A nanobody against a Janibacter hoylei hydrolase

A glutamate on a beta strand marked this site on an alpha/beta family hydrolase from Janibacter hoylei, with helices lying alongside. The binder was a 124-residue nanobody, numbered here sequentially and not by an antibody scheme. All structures and changes in binding were computed, and none was measured.

Target sequence: MGAARGLGCRAGSRWRWGAAGVLALSFPLIPPGKGEEASRIHELVPPVEAGLPVQVVQGARDAFGSPAKVLSRLRRELGDRADEVLAEQVRVDEAPGTHSFTDGDAVAAAVVDFWAPGP

Starting nanobody: QVKLEESGGGSVQTGGSLRLTCAASGRTFRLYDMGWFRQAPGKEREFVSGIRRSGGTLGYADSVKGRFTISRDNAKNTVDLQMNSLKPEDTAIYYCAATLINIISGSEELFEYWGQGTQVTVSS

Backbone model:
């Protein structure tokens, strides 16, 4: 089966990758009530290693993982490469709300800002 | 990785002005959202003001609105905090901070890199 180009998105408990990259909205980093052993941050590593752009948009009060938690876990996974990757390839955005976003227009604006070509 | 150094602190009388400058070293300053925080003796560190990489302000703490102005200069790799009409309550160590997160709030946990701080003392 030939692959079609497109943006990667989450499907069920697996990430789907397209040629364009990965967009993770409300990434379920660590389920509420679980510890670090349940972290899913490793699921973001393969697309990063493949050189794909990755955007993670997290609610400020997301119980699965705040934007700061996602960033810190990405740094842990990426090691010495983290500064380069987070500067150029991977972007973490803070959005209003919890695991359910409270401002869809703000989320859409963040997505367009990262993925759309400039004017 | 970015390193931050604050300057411009010092002693001033009530009603005076100071301009703090945060100088960043490192290749990617333009990609960072920036903030100023302050910590008075015996108090928690608090957000003062922030500025996005785009130049848009994150706003100001209520206690400094109308008196402080944040700005950035990506050509010089600096963020400034102009502080006017200073009051004794503004006495604190002022910290510059930076993050690669695209932020909408001044929550301290979002900021990864911090300067060593500069003392501002406002006397009666």
């Amino acid at each position: 089966m030939g692959a079609a180009r497109g943006l990667g998105c989450r499907a069920g408990s697996r990430w789907r990758w397209g040629a364009a990259g990965v967009l993770a909205l409300s990434f379920p980093l660590i389920p509420p009530g679980k510890g670090e052993e349940a972290s899913r941050i490793h699921e973001l590593v393969p697309p990063v290693e493949a050189g794909l752009p990755v955007q993670v948009v997290q609610g400020a009060r997301d119980a699965f993982g705040s934007p700061a938690k996602v960033l810190s876990r990405l740094r842990r996974e990426l090691g010495d490469r983290a500064d380069e990757v987070l500067a150029e390839q991977v972007r973490v955005d803070e959005a209003p709300g919890t695991h359910s976003f409270t401002d869809g227009d703000a989320v859409a604006a963040a997505v367009v800002d990262f993925w759309a070509p400039g004017p | 990785q970015v390193k931050l150094e604050e300057s411009g602190g010092g002693s001033v009388q009530t009603g005076g002005s100071l301009r703090l400058t945060c100088a960043a070293s490192g290749r990617t300053f333009r990609l960072y959202d920036m903030g100023w925080f302050r910590q008075a003796p015996g108090k928690e560190r608090e957000f003062v003001s922030g500025i996005r990489r785009s130049g848009g302000t994150l706003g100001y703490a209520d206690s400094v609105k109308g008196r402080f102005t944040i700005s950035r200069d990506n050509a010089k790799n600096t963020v400034d905090l102009q502080m006017n009409s200073l009051k004794p309550e503004d006495t604190a160590i002022y910290y510059c901070a930076a993050t690669l997160i695209n932020i909408i709030s001044g929550s301290e946990e979002l900021f990864e890199y911090w300067g060593q701080g500069t003392q501002v003392t406002v006397s009666s």

The nanobody's CDR3 loop paired its backbone with the target's strand at Val92 and that glutamate, Glu94. Each variant was built on the reference, the best design up to that point, and compared with it. All substitutions were in the binder.

1. T28Y replaced a CDR1 threonine that made no steady contact with the target. With this substitution, predicted affinity rose, and the variant became the reference. Tyr28 lay against the target's helical Asp83, Glu84 and Ala87, probably because its ring could reach a surface that threonine could not.

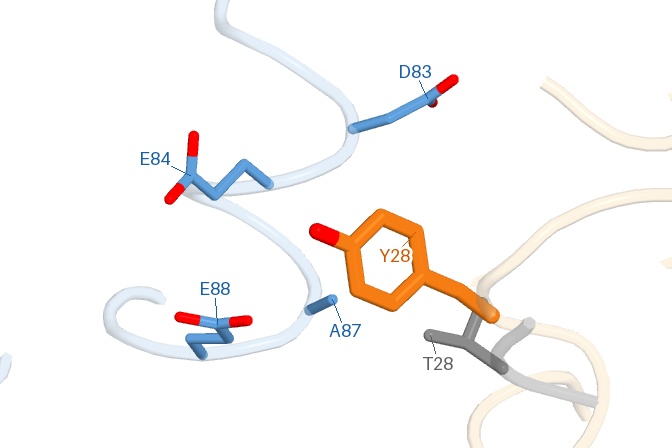
T28Y near target Asp83, Glu84, Ala87 and Glu88, with the old side chain gray, the new one orange and target residues blue. In every panel, a dashed line is a polar contact in that particular model; some don't hold up in repeat predictions, and the text doesn't count them.

2. L110I changed a CDR3 leucine resting on target Pro67 and Glu94. Binding was expected to decrease sharply, so leucine stayed. Ile110 only grazed those residues and Ala68. Branching nearer the backbone may have spoiled the fit, though the contacts hardly explained so large a drop.

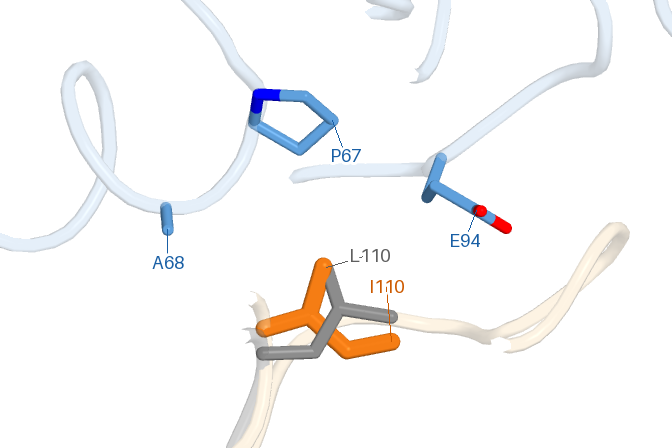
L110I beside target Pro67, Ala68 and Glu94.

3. I101F/Y113Q altered Ile101, which sat against target Pro67, Ala68, Leu71 and Val92, and Tyr113, which leaned on target Arg75. The pair appeared to impair modeled binding severely and was dropped. No reliable bound arrangement emerged. Phenylalanine may have been too bulky for that hydrophobic patch, but losing the tyrosine could also have mattered.

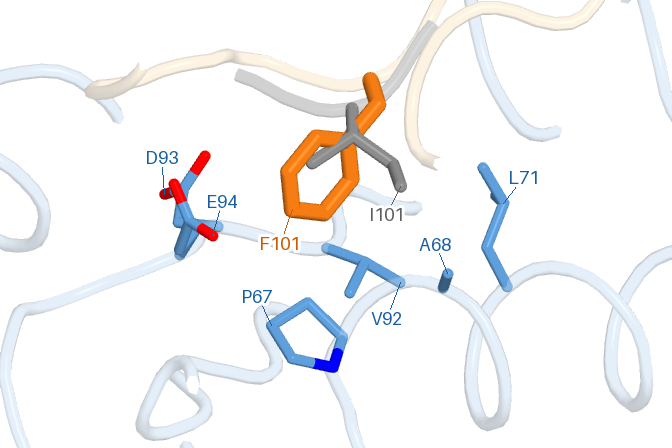
I101F with target Pro67, Ala68, Leu71 and Val92 to Glu94.

4. L100M/N102W changed Leu100, which touched target Leu86, and Asn102, which lay against target Arg91 and Asp93, hydrogen-bonded to Asp93 and paired its backbone with Val92 and Glu94. Predicted affinity went up, and both were carried forward. Met100 still touched Leu86, while Trp102 kept its neighbors and backbone pairing without the Asp93 bond. Binder Tyr28 lost target Glu84. A flexible methionine or a broad indole might have fitted more snugly, but neither was tested alone.

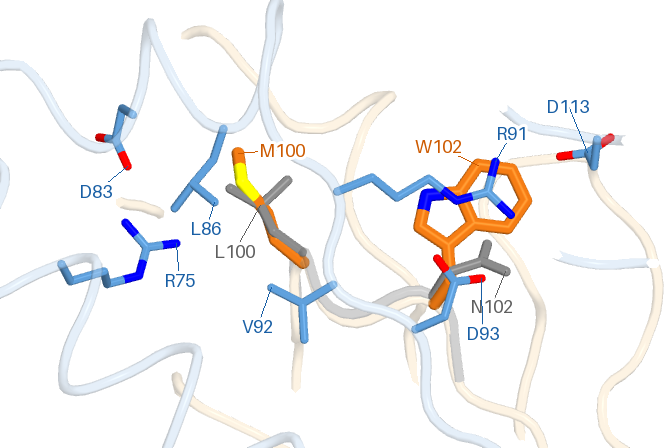
L100M/N102W among target Arg75, Asp83, Leu86, Arg91 to Asp93 and Asp113.

5. L31S/W102R replaced Leu31, on target Ala87, and the new tryptophan over target Arg91 and Asp93. Binding was expected to increase, making this the reference. Ser31 still met Ala87. Arg102 preserved the backbone pairing and formed salt bridges with target Asp93 and Asp113, although it and binder Arg53 now lay near the target's positive Arg91. Binder Tyr28 regained target Glu84, and Met100 reached Ala87. The salt bridges plausibly helped, but the gain belonged to the pair.

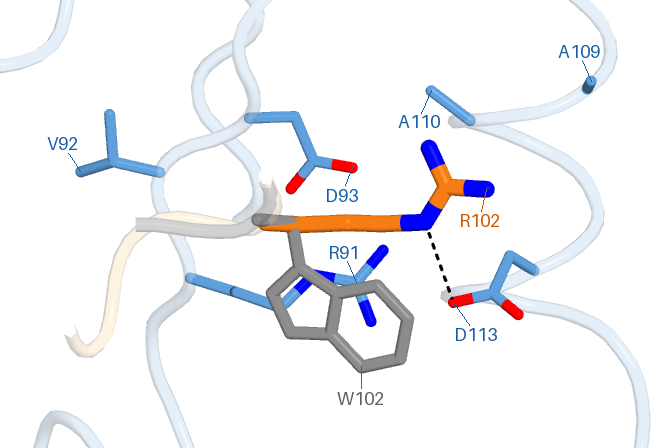
W102R with target Arg91 to Asp93, Ala109, Ala110 and Asp113.

6. Y32S/S105R changed Tyr32, which brushed target Arg75 and Asp83, and Ser105, which hydrogen-bonded to target Glu94 through backbone and side chain. Modeled binding appeared to suffer, and the reference stood. Ser32 had no steady contact. Arg105 kept the backbone bond and made a salt bridge with Glu94, and binder Tyr113 gained hydrogen bonds to target Arg75 and Asp83. However, binder Leu110 lost target Pro67 and Glu94. The long arginine may have disturbed the loop, or the tyrosine's bulk may have been missed.

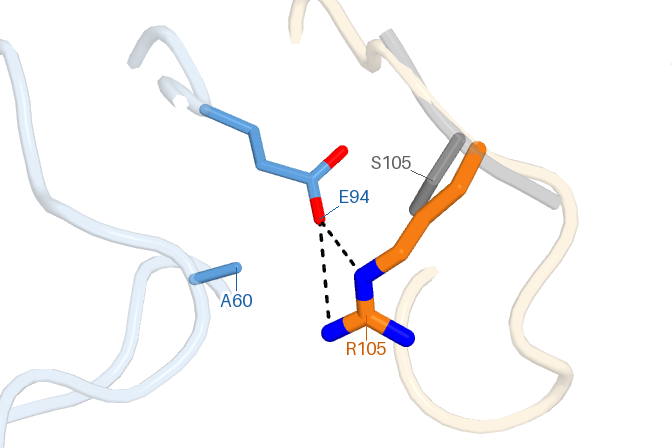
S105R near target Ala60 and Glu94.

7. I104Y replaced an isoleucine lying along target Glu94, Ala95 and Pro96, its backbone bonded to Glu94. Predicted affinity held steady, and isoleucine was retained. Tyr104 kept that bond, traded Ala95 for target Ala106 and hydrogen-bonded to target Asp103. Binder Arg102 reached target Ala110 but lost its Asp93 salt bridge, so gains and losses may have canceled.

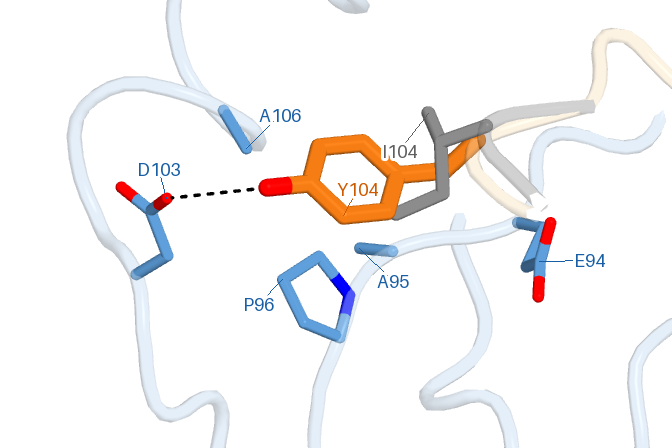
I104Y with target Glu94 to Pro96, Asp103 and Ala106.

8. I101H/Y113T changed the isoleucine on target Pro67, Ala68 and Leu71 and the tyrosine on target Arg75. Binding was expected to weaken, and neither substitution was kept. His101 touched Pro67, Ala68 and Val92 but not Leu71, and Thr113 made no steady contact. Among other shifts, binder Arg102 lost its salt bridge to target Asp93. A polar ring probably suited the hydrophobic patch poorly, though the missing tyrosine again confounded the result.

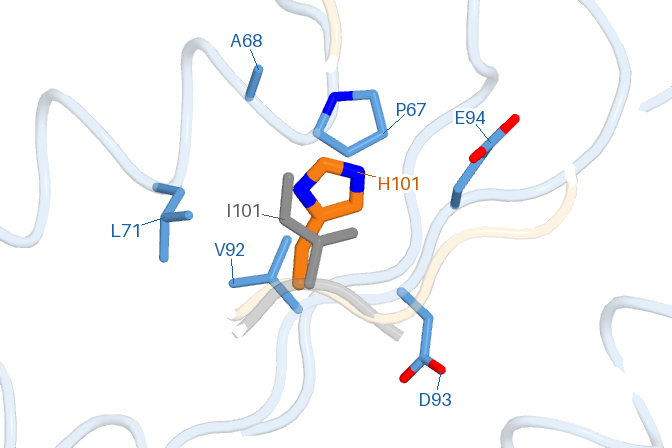
I101H with target Pro67, Ala68, Leu71 and Val92 to Glu94.

9. I101L/I103V altered the same Ile101 along with Ile103, which only skimmed target Glu94. Modeled binding appeared unaffected, and the reference remained. Leu101 covered target Pro67, Ala68, Leu71 and Val92, while Val103 still skimmed Glu94. The patch seemed to accept another aliphatic side chain of the same size. Binder Leu110 lost both its contacts without evident cost, so their loss alone was unlikely to explain variants 2 and 6.

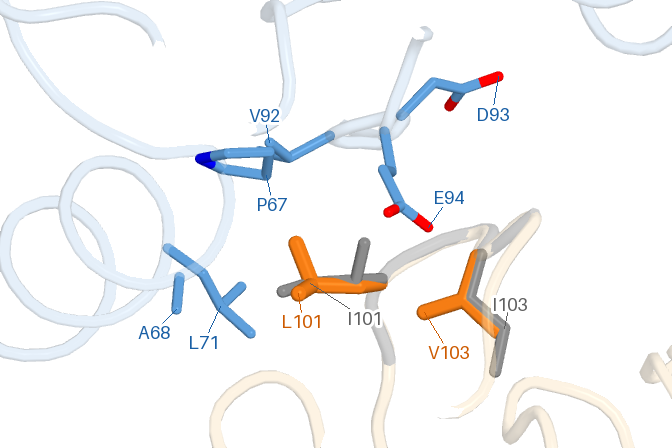
I101L/I103V beside target Pro67, Ala68, Leu71 and Val92 to Glu94.

10. S31K/I103R put positive charges in place of Ser31, on target Ala87, and Ile103, at the fringe of target Glu94. Predicted affinity fell, and the pair was discarded. Lys31 kept Ala87 and added a salt bridge to target Glu88. Arg103 lay against target Asp93, Ala109 and Ala110, close to Arg91, while binder Arg102 lost its Asp93 salt bridge and its packing against Asp113. Two adjacent arginines may have competed for one acidic patch, although lysine's share was unknown.

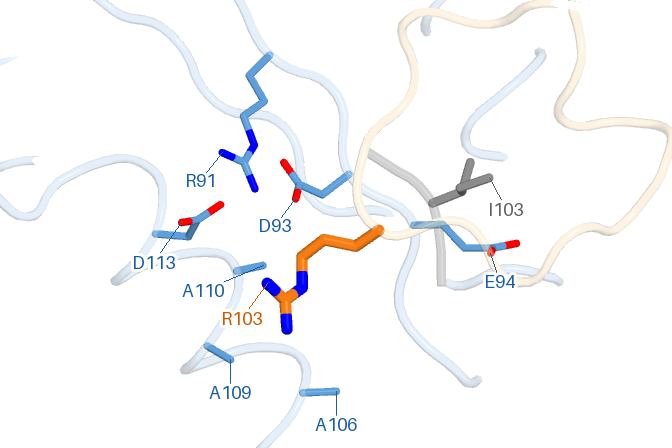
I103R with target Arg91, Asp93, Glu94, Ala106, Ala109, Ala110 and Asp113.

11. S31A removed the hydroxyl from the serine touching target Ala87. Binding was expected to stay level, and serine was kept. Ala31 made the same contact, suggesting that the hydroxyl contributed little.

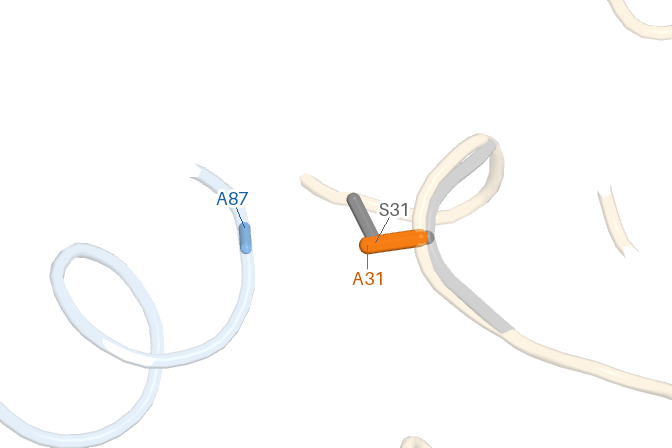
S31A beside target Ala87.

12. Y32R/S105T changed the tyrosine grazing target Arg75 and Asp83 and the serine bonded to target Glu94. The pair appeared to leave modeled binding about the same and was not adopted. Arg32 formed a salt bridge with Asp83 but approached Arg75, so attraction and repulsion may have balanced. Thr105 kept both hydrogen bonds to Glu94, as might be expected of another small hydroxyl residue.

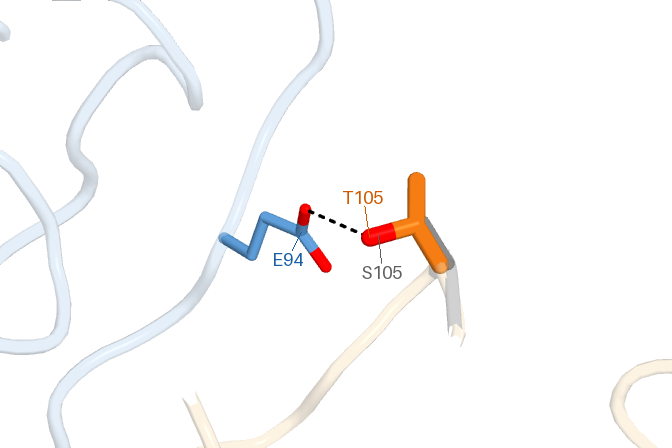
S105T beside target Glu94.

13. Y32F/Y113F took the hydroxyls from Tyr32, at the edge of target Arg75 and Asp83, and Tyr113, against Arg75. Predicted affinity hardly moved, and both tyrosines stayed. Phe32 grazed Arg75 and Phe113 still rested on it, while binder Gln1 lost its backbone bond to target Asp83. Neither hydroxyl seemed necessary.

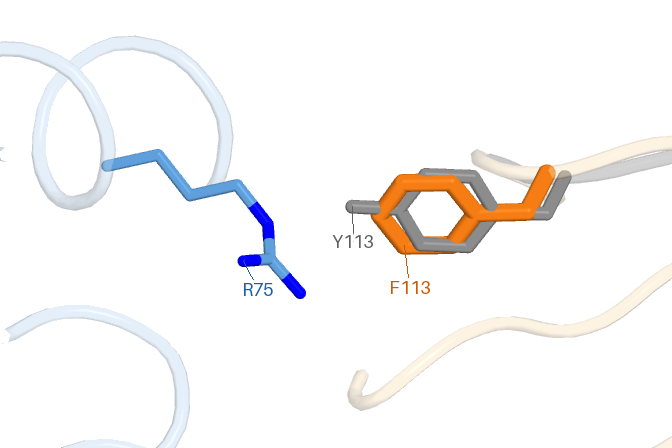
Y113F against target Arg75.

14. E109D shortened a CDR3 glutamate in faint contact with target Ala60 and Ala68. Binding was expected to match the reference, which was retained. Asp109 brushed only Ala68, consistent with a peripheral position.

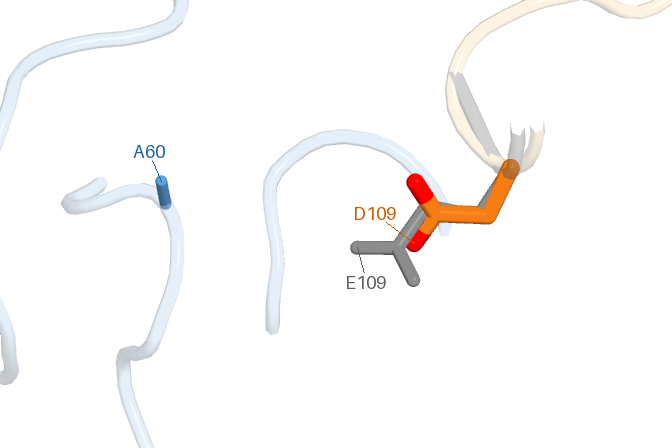
E109D near target Ala60.

15. Y28T/R102H replaced the tyrosine on target Asp83, Glu84 and Ala87 and the arginine bridging target Asp93 and Asp113. Modeled binding appeared essentially unchanged, so the reference held. Thr28 now touched Asp83 and Ala87 and hydrogen-bonded to Asp83, as did binder Tyr32. His102 lost the salt bridges but kept the backbone pairing and hydrogen-bonded to target Arg91. New hydrogen bonds and less repulsion near Arg91 may have compensated, suggesting that neither Tyr28 nor Arg102 was indispensable.

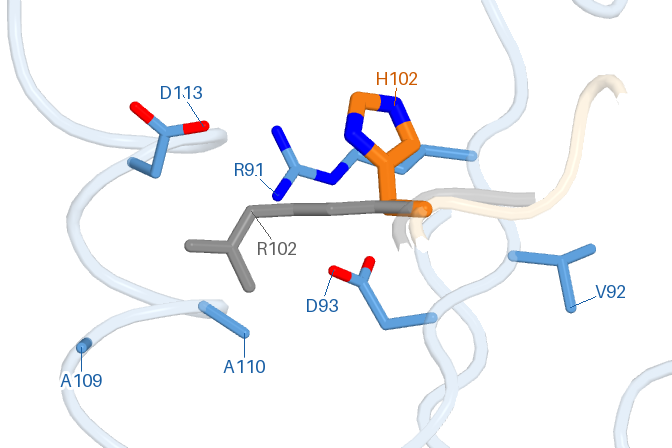
R102H with target Arg91 to Asp93, Ala109, Ala110 and Asp113.

The best design overall was variant 5, carrying T28Y/L31S/L100M/N102R. Its predicted binding was far better than the starting nanobody's, and its interface was modeled with confidence.

Final nanobody: QVKLEESGGGSVQTGGSLRLTCAASGRYFRSYDMGWFRQAPGKEREFVSGIRRSGGTLGYADSVKGRFTISRDNAKNTVDLQMNSLKPEDTAIYYCAATMIRIISGSEELFEYWGQGTQVTVSS

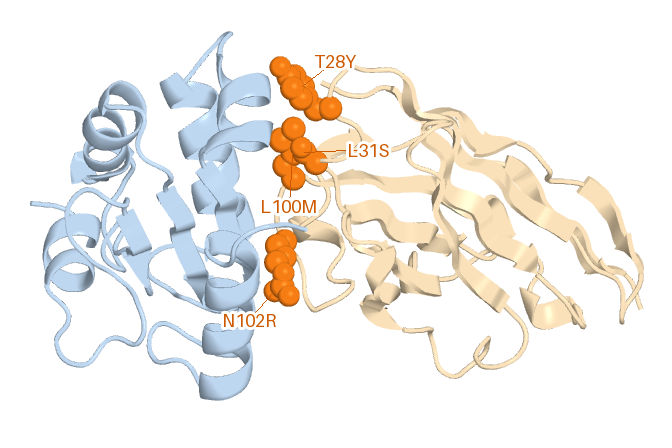
The final complex, with the target pale blue, the binder pale orange and side chains that differ from the start as orange spheres.

The predictions favored a CDR3 anchored to the target's strand by backbone bonds, from binder position 102 to Val92 and Glu94 and from 104 and 105 to Glu94. The best design had arginine at 102, facing target Asp93 and Asp113, though histidine served alongside Thr28. Position 104 accepted isoleucine or tyrosine, and 105 suited serine or threonine.

Against the target's helices, the predictions favored isoleucine or leucine at binder position 101 for Pro67, Ala68 and Leu71, and leucine at 110. Target Arg75 was met by binder Glu112, never varied, and an aromatic ring at 113. Binder Tyr28, a small residue at 31 and Met100 covered the stretch from target Asp83 to Ala87.

The clearest thing to avoid was isoleucine at 110. Pairing a ring at 101 with a nonaromatic residue at 113 also lowered predicted binding, as did S31K/I103R and Y32S/S105R, even though those last two each made a new salt bridge.